Client: The target is the UPF0102 protein GCM10011354_19340, from Nitriliruptoria. Its sequence: MDTNGTCTRPLPATALAGGTRALGRLGEDLAAQHLQADDRLEIVARNWRLSAGELRGELDLVALDHRTGTVVVCEVKTRRDAQHFGGALQAVGPRKRARLRALTGAFLCEAGLGLPHARIDLVAVDLGRHPVLHHVRDAL
The starting binder is a nanobody, numbered straight along its chain: QVQLVESGGGLVQAEGSLRLSCLVSGDTLGTGLMGWYRQAPGKQREFVARIGSSGNIDYADSVRGRFTISKDNSKKTLYLQMGSLQPEDTAVYYCRLLYRQVYWGQGTQVTVSS

Here is the predicted structure of the unmutated complex.
């Protein structure tokens, strides 16, 4: 893996075949399929929610990398607009990043995993005319 | 080595209730993320409920208010109390533990007749 950890994957047109499935759920499903193509990764939670106290929120996808013991949290951003592939990283500001890190810590506590290595990736799914998935490792 | 054994499934009429149990071998129940998943014929396995080591509970929207997850650390048992059952709840129900790796039970069939 290079130090930038960026992967771009074209998506087949059939991934968009007409359904009534909400855009965010479709993007999350495609992100999950992308992660599952890596046989080291096992998705261990989707849409994990924390509702207690001041810290509230949701982690979109959480995977375990069995080779390294790393917990990989993936924030998924899905768009129909072909214009803004590069803007997904900029759309996640410092306060959202801090919140995702806090939620990751809460997940680790609830899963009894101690202090394993954890990272937060961004998966940007563009479902425009030329469907494409960008996976930016350790982006957040 | 961890083993999970489900029990309590069966045939029940709509609007009925069942309580599933999952016995966990070893002393891991209080330290991991436990949950229930289900798989209907021809469908993917789906999340139902989970409970964390410090007691955080989360439910799938389709079962919220009808199902209750709980655990008893002294009996090493995870429970799912299922109420107001509907035919759409028909599935094989699986117990899952996440603790360093994922462990699954063998499943118990729940069939809800109309």
């Amino acid at each position: 893996m290079d130090t930038n950890g960026t992967c771009t994957r074209p998506l087949p047109a059939t991934a968009l075949a007409g359904g009534t499935r909400a855009l965010g759920r479709l993007g999350e499903d495609l992100a999950a399929q992308h992660l599952q193509a890596d046989d080291r990764l096992e998705i261990v939670a989707r849409n994990w929610r924390l509702s207690a106290g001041e810290l509230r929120g949701e982690l979109d996808l959480v995977a375990l990398d069995h080779r390294t013991g790393t917990v990989v949290v993936c924030e998924v951003k899905t768009r129909r607009d072909a214009q803004h592939f590069g803007g997904a990283l900029q759309a996640v500001g410092p306060r959202k990043r801090a919140r995702l890190r806090a939620l990751t810590g809460a997940f680790l506590c609830e899963a009894g995993l101690g202090l394993p290595h954890a990272r937060i990736d961004l998966v940007a799914v563009d479902l425009g005319r030329h469907p494409v998935l960008h996976h930016v490792r350790d982006a957040l | 080595q961890v083993q999970l054994v489900e029990s309590g499934g069966g045939l029940v009429q709509a609007e009925g209730s069942l309580r599933l149990s999952c016995l966990v071998s070893g002393d891991t129940l209080g330290t991991g993320l436990m949950g229930w998943y289900r798989q209907a014929p021809g469908k993917q396995r789906e999340f139902v409920a989970r409970i964390g080591s410090s007691g955080n509970i989360d439910y799938a929207d389709s079962v919220r208010g009808r199902f209750t997850i709980s655990k008893d650390n002294s009996k090493k048992t995870l429970y799912l109390q299922m109420g107001s059952l509907q035919p759409e709840d028909t599935a094989v129900y699986y117990c899952r533990l996440l603790y360093r790796q994922v462990y699954w039970g063998q499943g118990t069939q729940v069939t809800v007749s109309s």
Structures and binding effects here are all computed estimates, and no experiment has tested them.

Client: Take the starting design as the incumbent. How does threonine in place of Asn56 look for binding? Asn56 is in CDR2, where its side chain hydrogen-bonds to the backbone of the target's Arg49 and packs against the target's Leu50 and Glu110.

Consultant: Poor; binding is predicted to deteriorate, and the incumbent stays. The model finds no reliable placement for the variant, so no new contacts can be read. Threonine lacks asparagine's amide group, which probably costs it the hold on Arg49.

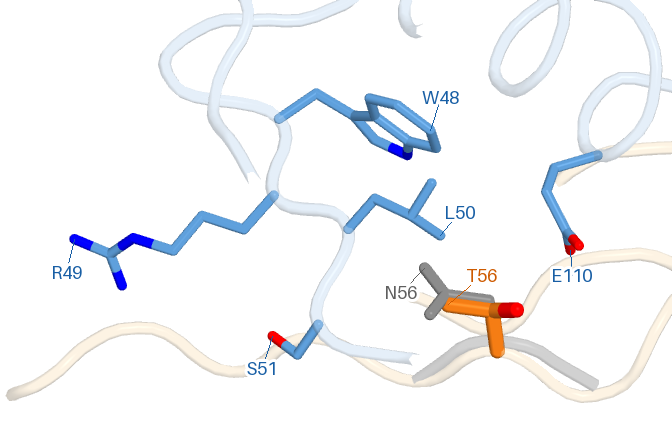
Threonine (orange) in place of the binder's Asn56 (gray), laid onto the earlier pose, with the target's Trp48, Arg49, Leu50, Ser51 and Glu110 in blue. Only one of the repeated predictions is pictured each time, with dashes for its possible hydrogen bonds; some don't hold up in repeat predictions, and the text doesn't count them.

Client: Rate serine in place of Asp58 as positive, negative, or null for affinity. Asp58, also in CDR2, makes only slight contact with the target's Asn47, Trp48 and Arg49.

Consultant: Negative, most likely, and by a large predicted margin. The incumbent is unchanged. Serine's position can't be modelled with confidence. It is smaller than aspartate, so it may leave a gap beside Arg49.

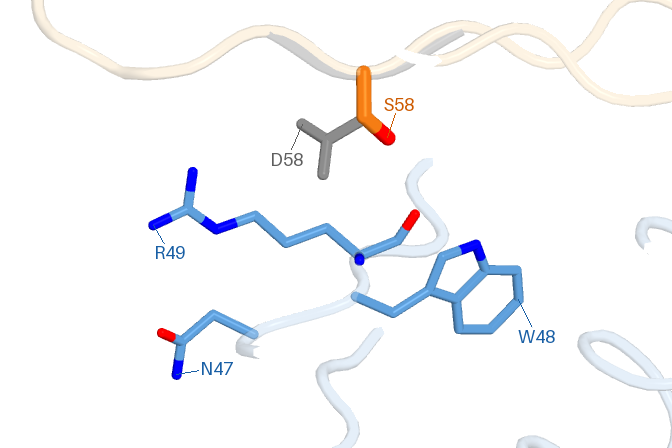
Serine in place of the binder's Asp58, laid onto the earlier pose, near the target's Asn47, Trp48 and Arg49.

Client: Does a double change, isoleucine in place of Ser53 and asparagine in place of Leu98, strengthen or weaken the complex? In CDR2, Ser53 hydrogen-bonds through both side chain and backbone to the target's Cys109 and Glu110. In CDR3, Leu98 packs on the target's Val44, Phe107 and Ala111.

Consultant: It weakens it, with a large predicted loss, so neither change is kept. The variant has no trustworthy modelled pose. Greasy isoleucine beside charged Glu110 and polar asparagine among greasy residues both look like mismatches, but this pair can't show which matters more.

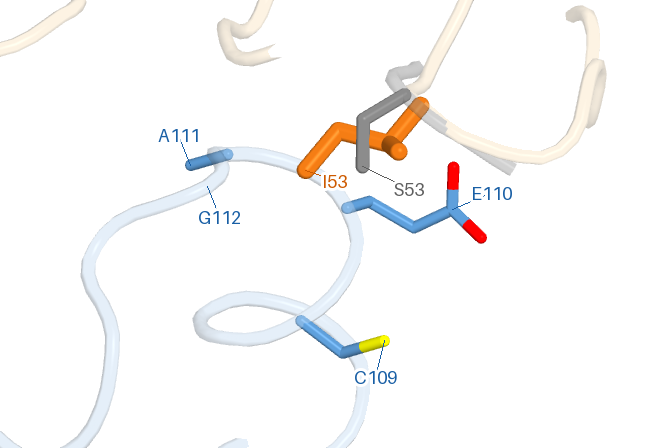
Isoleucine in place of the binder's Ser53, laid onto the earlier pose, near the target's Cys109, Glu110, Ala111 and Gly112.

Client: I'm deciding whether to order the variant with histidine in place of Leu98, on its own this time. Does it bind better or worse than the incumbent, where Leu98 fills that greasy patch of Val44, Phe107 and Ala111?

Consultant: Worse; binding is expected to drop sharply, and leucine stays. Again the model commits to no clear pose. Histidine is more polar than leucine, which likely suits this patch poorly.

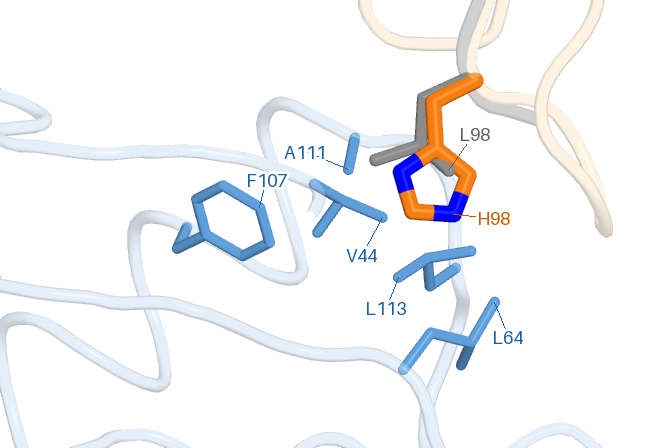
Histidine in place of the binder's Leu98, laid onto the earlier pose, near the target's Val44, Leu64, Phe107, Ala111 and Leu113.

Client: How does tyrosine in place of Arg100 look for binding? Arg100 is in CDR3 and only grazes the target's Leu64 and Leu113.

Consultant: Poor; predicted binding falls a long way, and arginine stays. No dependable pose emerges for tyrosine. The contacts don't explain this: the arginine touches little, and an aromatic ring beside two leucines seems reasonable on paper.

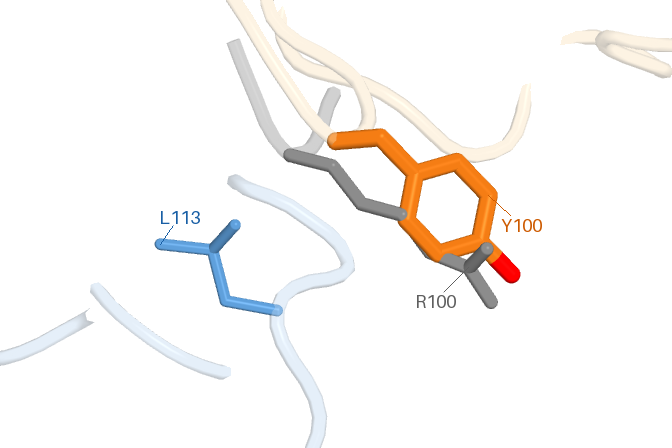
Tyrosine in place of the binder's Arg100, laid onto the earlier pose, near the target's Leu113.

Client: Back to Asp58, at the edge of Asn47, Trp48 and Arg49. Rate histidine in its place as positive, negative, or null for affinity.

Consultant: Negative, most likely, with a large predicted loss. The incumbent keeps Asp58. The histidine can't be placed with confidence. Its ring is bulkier than aspartate and may not fit.

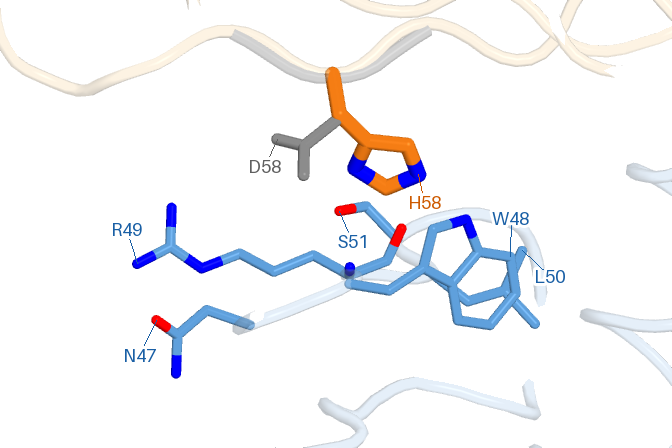
Histidine in place of the binder's Asp58, laid onto the earlier pose, near the target's Asn47, Trp48, Arg49, Leu50 and Ser51.

Client: Does glutamate in place of Asp58 strengthen or weaken the complex? It keeps the negative charge near the target's Arg49.

Consultant: It weakens it, and the model expects a large effect, so aspartate remains. The pose is too uncertain to give contacts. Since the charge is kept, the extra length of glutamate is the likelier problem.

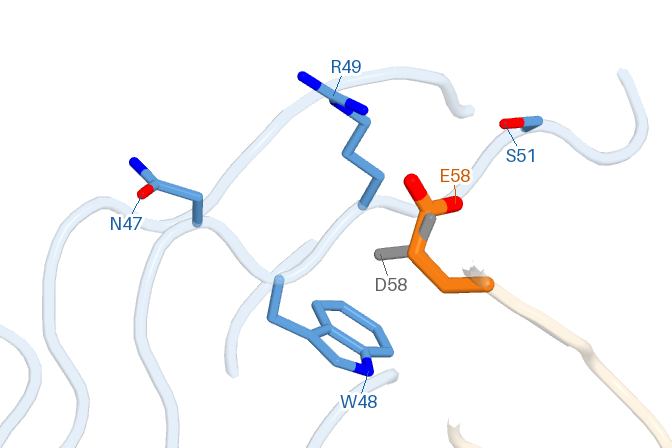
Glutamate in place of the binder's Asp58, laid onto the earlier pose, near the target's Asn47, Trp48, Arg49 and Ser51.

Client: I'm deciding whether to order the variant with tyrosine in place of Gly52. That CDR2 glycine makes slight contact with the target's Glu110. Better or worse than the incumbent?

Consultant: Worse; binding is predicted to drop heavily, and glycine stays. The model can't settle where the variant sits. A large side chain probably has no room here.

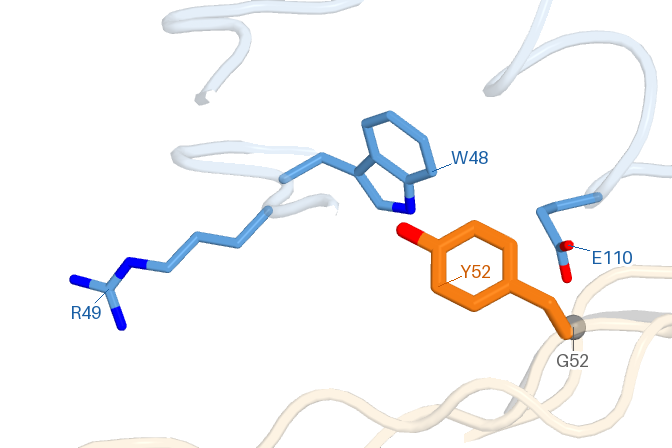
Tyrosine in place of the binder's Gly52, laid onto the earlier pose, near the target's Trp48, Arg49 and Glu110.

Client: How does phenylalanine in place of Gly32, together with tyrosine in place of Arg50, look for binding? Gly32, in CDR1, lies lightly against the target's Glu110 and Ala111. Arg50, in CDR2, hydrogen-bonds to the backbone of the target's Arg46 and Asn47 and packs on Trp48.

Consultant: Poor; a steep loss of binding is predicted, and neither change is kept. No pose is firm enough to interpret. Phenylalanine may crowd the spot glycine left open, and tyrosine has fewer hydrogen-bonding groups than arginine. The two effects can't be separated here.

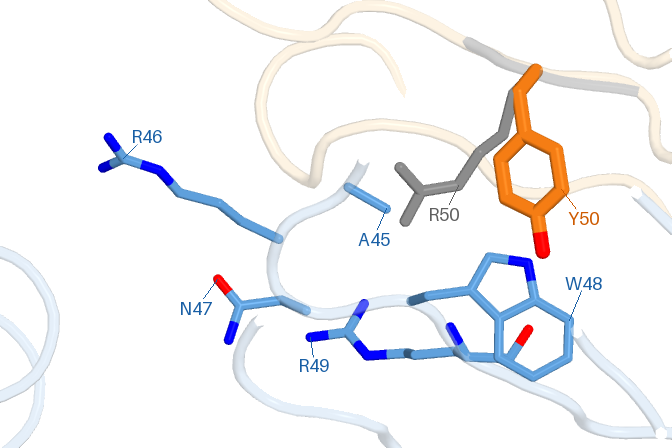
Tyrosine in place of the binder's Arg50, laid onto the earlier pose, near the target's Ala45, Arg46, Asn47, Trp48 and Arg49.

Client: Then rate asparagine in place of Arg50, alone, as positive, negative, or null for affinity. The same contacts with Arg46, Asn47 and Trp48 are at stake.

Consultant: Negative, most likely, and strongly so in the prediction. Arg50 stays. The model gives asparagine no clear position. It is much shorter than arginine and may not reach those partners.

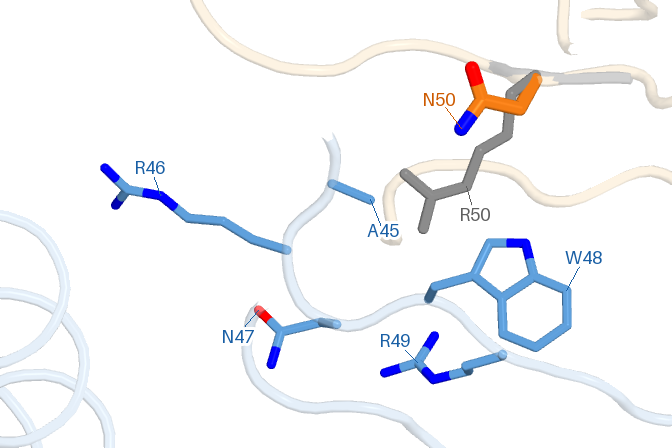
Asparagine in place of the binder's Arg50, laid onto the earlier pose, near the target's Ala45, Arg46, Asn47, Trp48 and Arg49.

Client: Does phenylalanine in place of Leu33, with proline in place of Arg96, strengthen or weaken the complex? Leu33, in CDR1, packs on the target's Phe107 and Ala111. Arg96, in CDR3, hydrogen-bonds through its side chain to the backbone of Val44.

Consultant: It weakens it, with a large predicted drop, so both original residues remain. The new contacts can't be read from so uncertain a pose. Proline's side chain cannot hydrogen-bond, a probable cost, though the phenylalanine may share the blame.

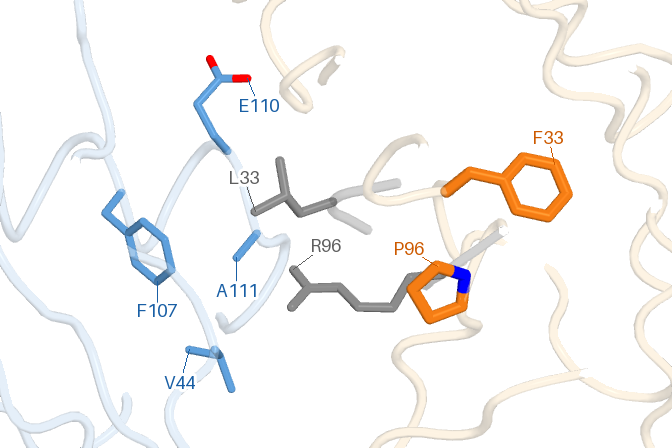
Phenylalanine in place of Leu33 and proline in place of Arg96 on the binder, laid onto the earlier pose, near the target's Val44, Phe107, Glu110 and Ala111.

Client: I'm deciding whether to order the variant with methionine in place of Leu33, which packs on the target's Phe107 and Ala111. Better or worse than the incumbent?

Consultant: Better; binding is predicted to improve, and this variant becomes the incumbent. Met33 still packs on Phe107 and Ala111 and now also reaches Trp48 and Glu110. Methionine is greasy like leucine but longer, which likely explains the wider contact.

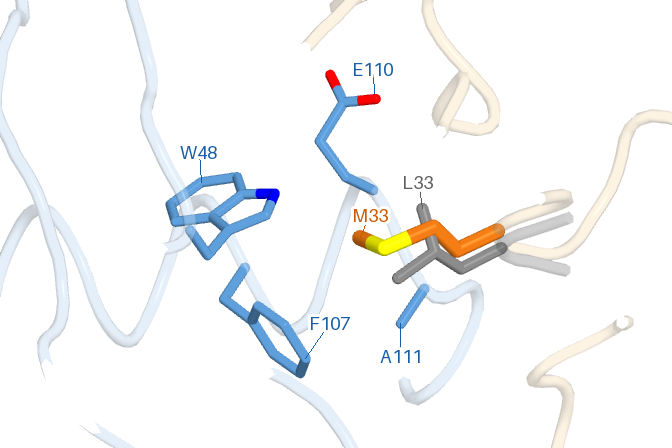
Methionine in place of the binder's Leu33, near the target's Trp48, Phe107, Glu110 and Ala111.

Client: With Met33 in place, how does alanine in place of Gly52 look for binding? The glycine still only brushes the target's Glu110.

Consultant: Poor; binding is predicted to deteriorate greatly, and Gly52 stays. The modelled pose is again unreliable. Alanine adds just one methyl group, so the space here may be very tight.

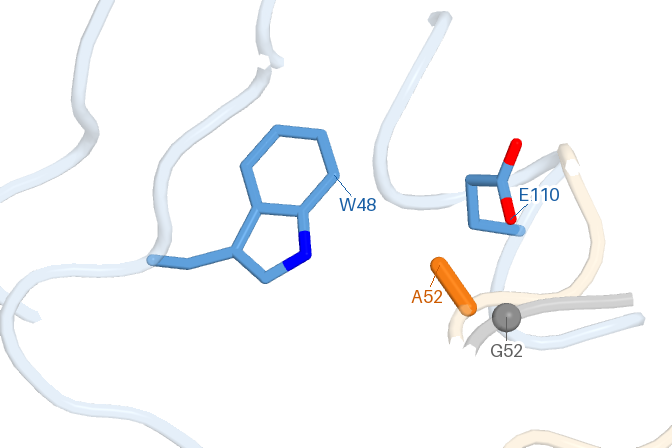
Alanine in place of the binder's Gly52, laid onto the earlier pose, near the target's Trp48 and Glu110.

Client: Rate threonine in place of Ser54, together with tyrosine in place of Asn56, as positive, negative, or null for affinity. Ser54, in CDR2, hydrogen-bonds to the target's Glu110 through backbone and side chain. Asn56 holds the Arg49 backbone and packs on Leu50 and Glu110.

Consultant: Negative, most likely: a plain predicted loss, so the incumbent stands. The binder sits differently on the target. Thr54 now lies only near Glu42, Tyr56 packs on His66, and the earlier contacts of both are gone. The larger side chains may have forced the shift, but the pair doesn't show which one did.

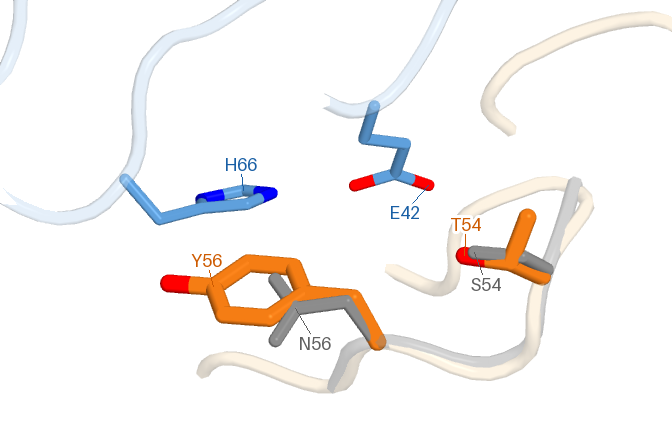
Threonine in place of Ser54 and tyrosine in place of Asn56 on the binder, with the old binder laid onto the new pose, near the target's Glu42 and His66.

Client: Does arginine in place of Ser53 strengthen or weaken the complex? The serine hydrogen-bonds to the target's Cys109 and Glu110.

Consultant: It strengthens it, by prediction, and the incumbent now carries Met33 and Arg53. The serine side chain's hydrogen bonds go, as does packing by the binder's Tyr99 on Gly112. The backbone hydrogen bonds to Glu110 remain, and Arg53 packs on Glu110 and Gly112. Arginine's positive charge beside negative Glu110 probably helps.

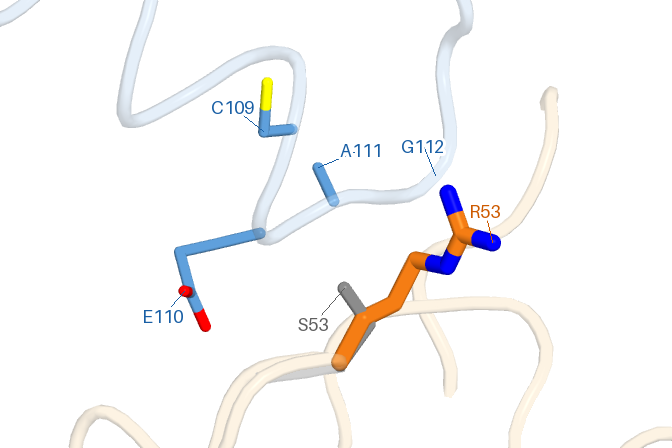
Arginine in place of the binder's Ser53, near the target's Cys109, Glu110, Ala111 and Gly112.

Client: I'm deciding whether to order the variant with phenylalanine in place of Val102, a CDR3 residue packing on the target's Glu42 and Val44. Better or worse than the incumbent?

Consultant: Worse; binding is predicted to drop by a large amount, and valine stays. The model offers no dependable placement. Phenylalanine is much bulkier, and the site may not take it.

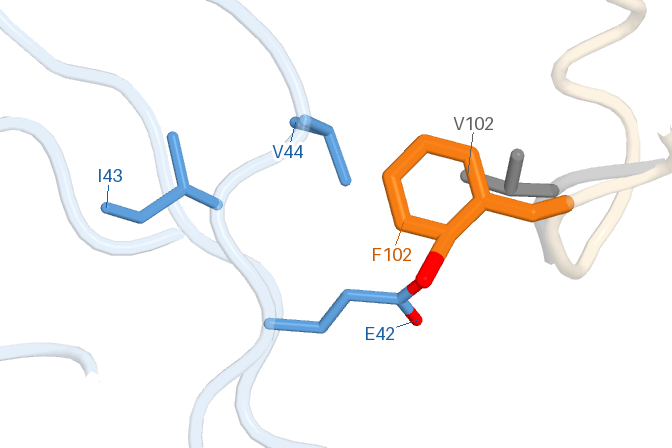
Phenylalanine in place of the binder's Val102, laid onto the earlier pose, near the target's Glu42, Ile43 and Val44.

Client: How does glycine in place of Ser54, with asparagine in place of Asp58, look for binding? Ser54 hydrogen-bonds to the target's Glu110 through backbone and side chain. In this incumbent, Asp58 hydrogen-bonds to the backbone of Arg49, packs on it and forms a salt bridge with it.

Consultant: Promising: binding is predicted to improve, and both changes are carried forward. Gly54 keeps the backbone hydrogen bond to Glu110. Asn58 keeps its hydrogen bond and packing at Arg49 but loses the salt bridge. Tyr99 regains Gly112, while Arg50, Arg53 and Asp61 each lose a contact. The contact tally doesn't clearly explain the gain, nor which change earns it.

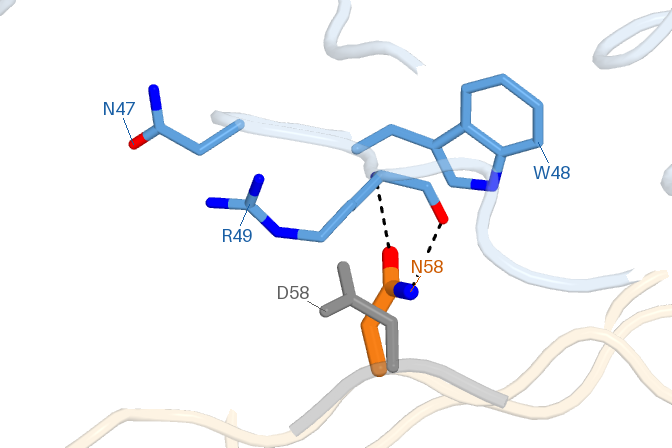
Asparagine in place of the binder's Asp58, near the target's Asn47, Trp48 and Arg49.

Client: Which design is the overall best?

Consultant: This last one, with Met33, Arg53, Gly54 and Asn58. It is predicted to bind far better than the starting design, and its modelled interface is confident. Its sequence: QVQLVESGGGLVQAEGSLRLSCLVSGDTLGTGMMGWYRQAPGKQREFVARIGRGGNINYADSVRGRFTISKDNSKKTLYLQMGSLQPEDTAVYYCRLLYRQVYWGQGTQVTVSS

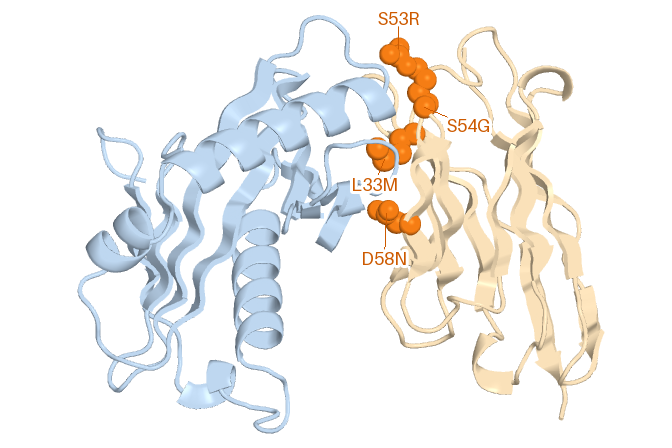
The whole final complex, with the target in pale blue, the binder in pale orange, and the side chains that differ from the start as orange spheres.

Client: So what does this target want from a binder?

Consultant: The predictions favor greasy side chains against Val44, Phe107 and Ala111. Leu98 belongs there, since polar histidine alone fares badly, and at position 33 long, flexible methionine beats leucine. Phenylalanine at 33 was tried only alongside the loss of Arg96, so it remains unjudged.

Along the target's stretch from Arg46 to Leu50, they favor polar side chains of the right size. Keep Arg50 and Asn56. At position 58, aspartate or asparagine suits; serine, histidine and glutamate all look poor, so size seems to matter more than charge.

Around Glu110, arginine at 53 is favored. Glycine at 52 should stay, as even alanine is predicted to hurt. Glycine at 54 is acceptable, though its own benefit is unproven.

In CDR3, keep Val102 rather than bulky phenylalanine, and keep Arg100, though the reason is unclear. Arg96 holds the backbone of Val44 and is sensibly kept, but it was never tested alone. Above all, avoid polar groups in the greasy patch and added bulk where the fit is tight.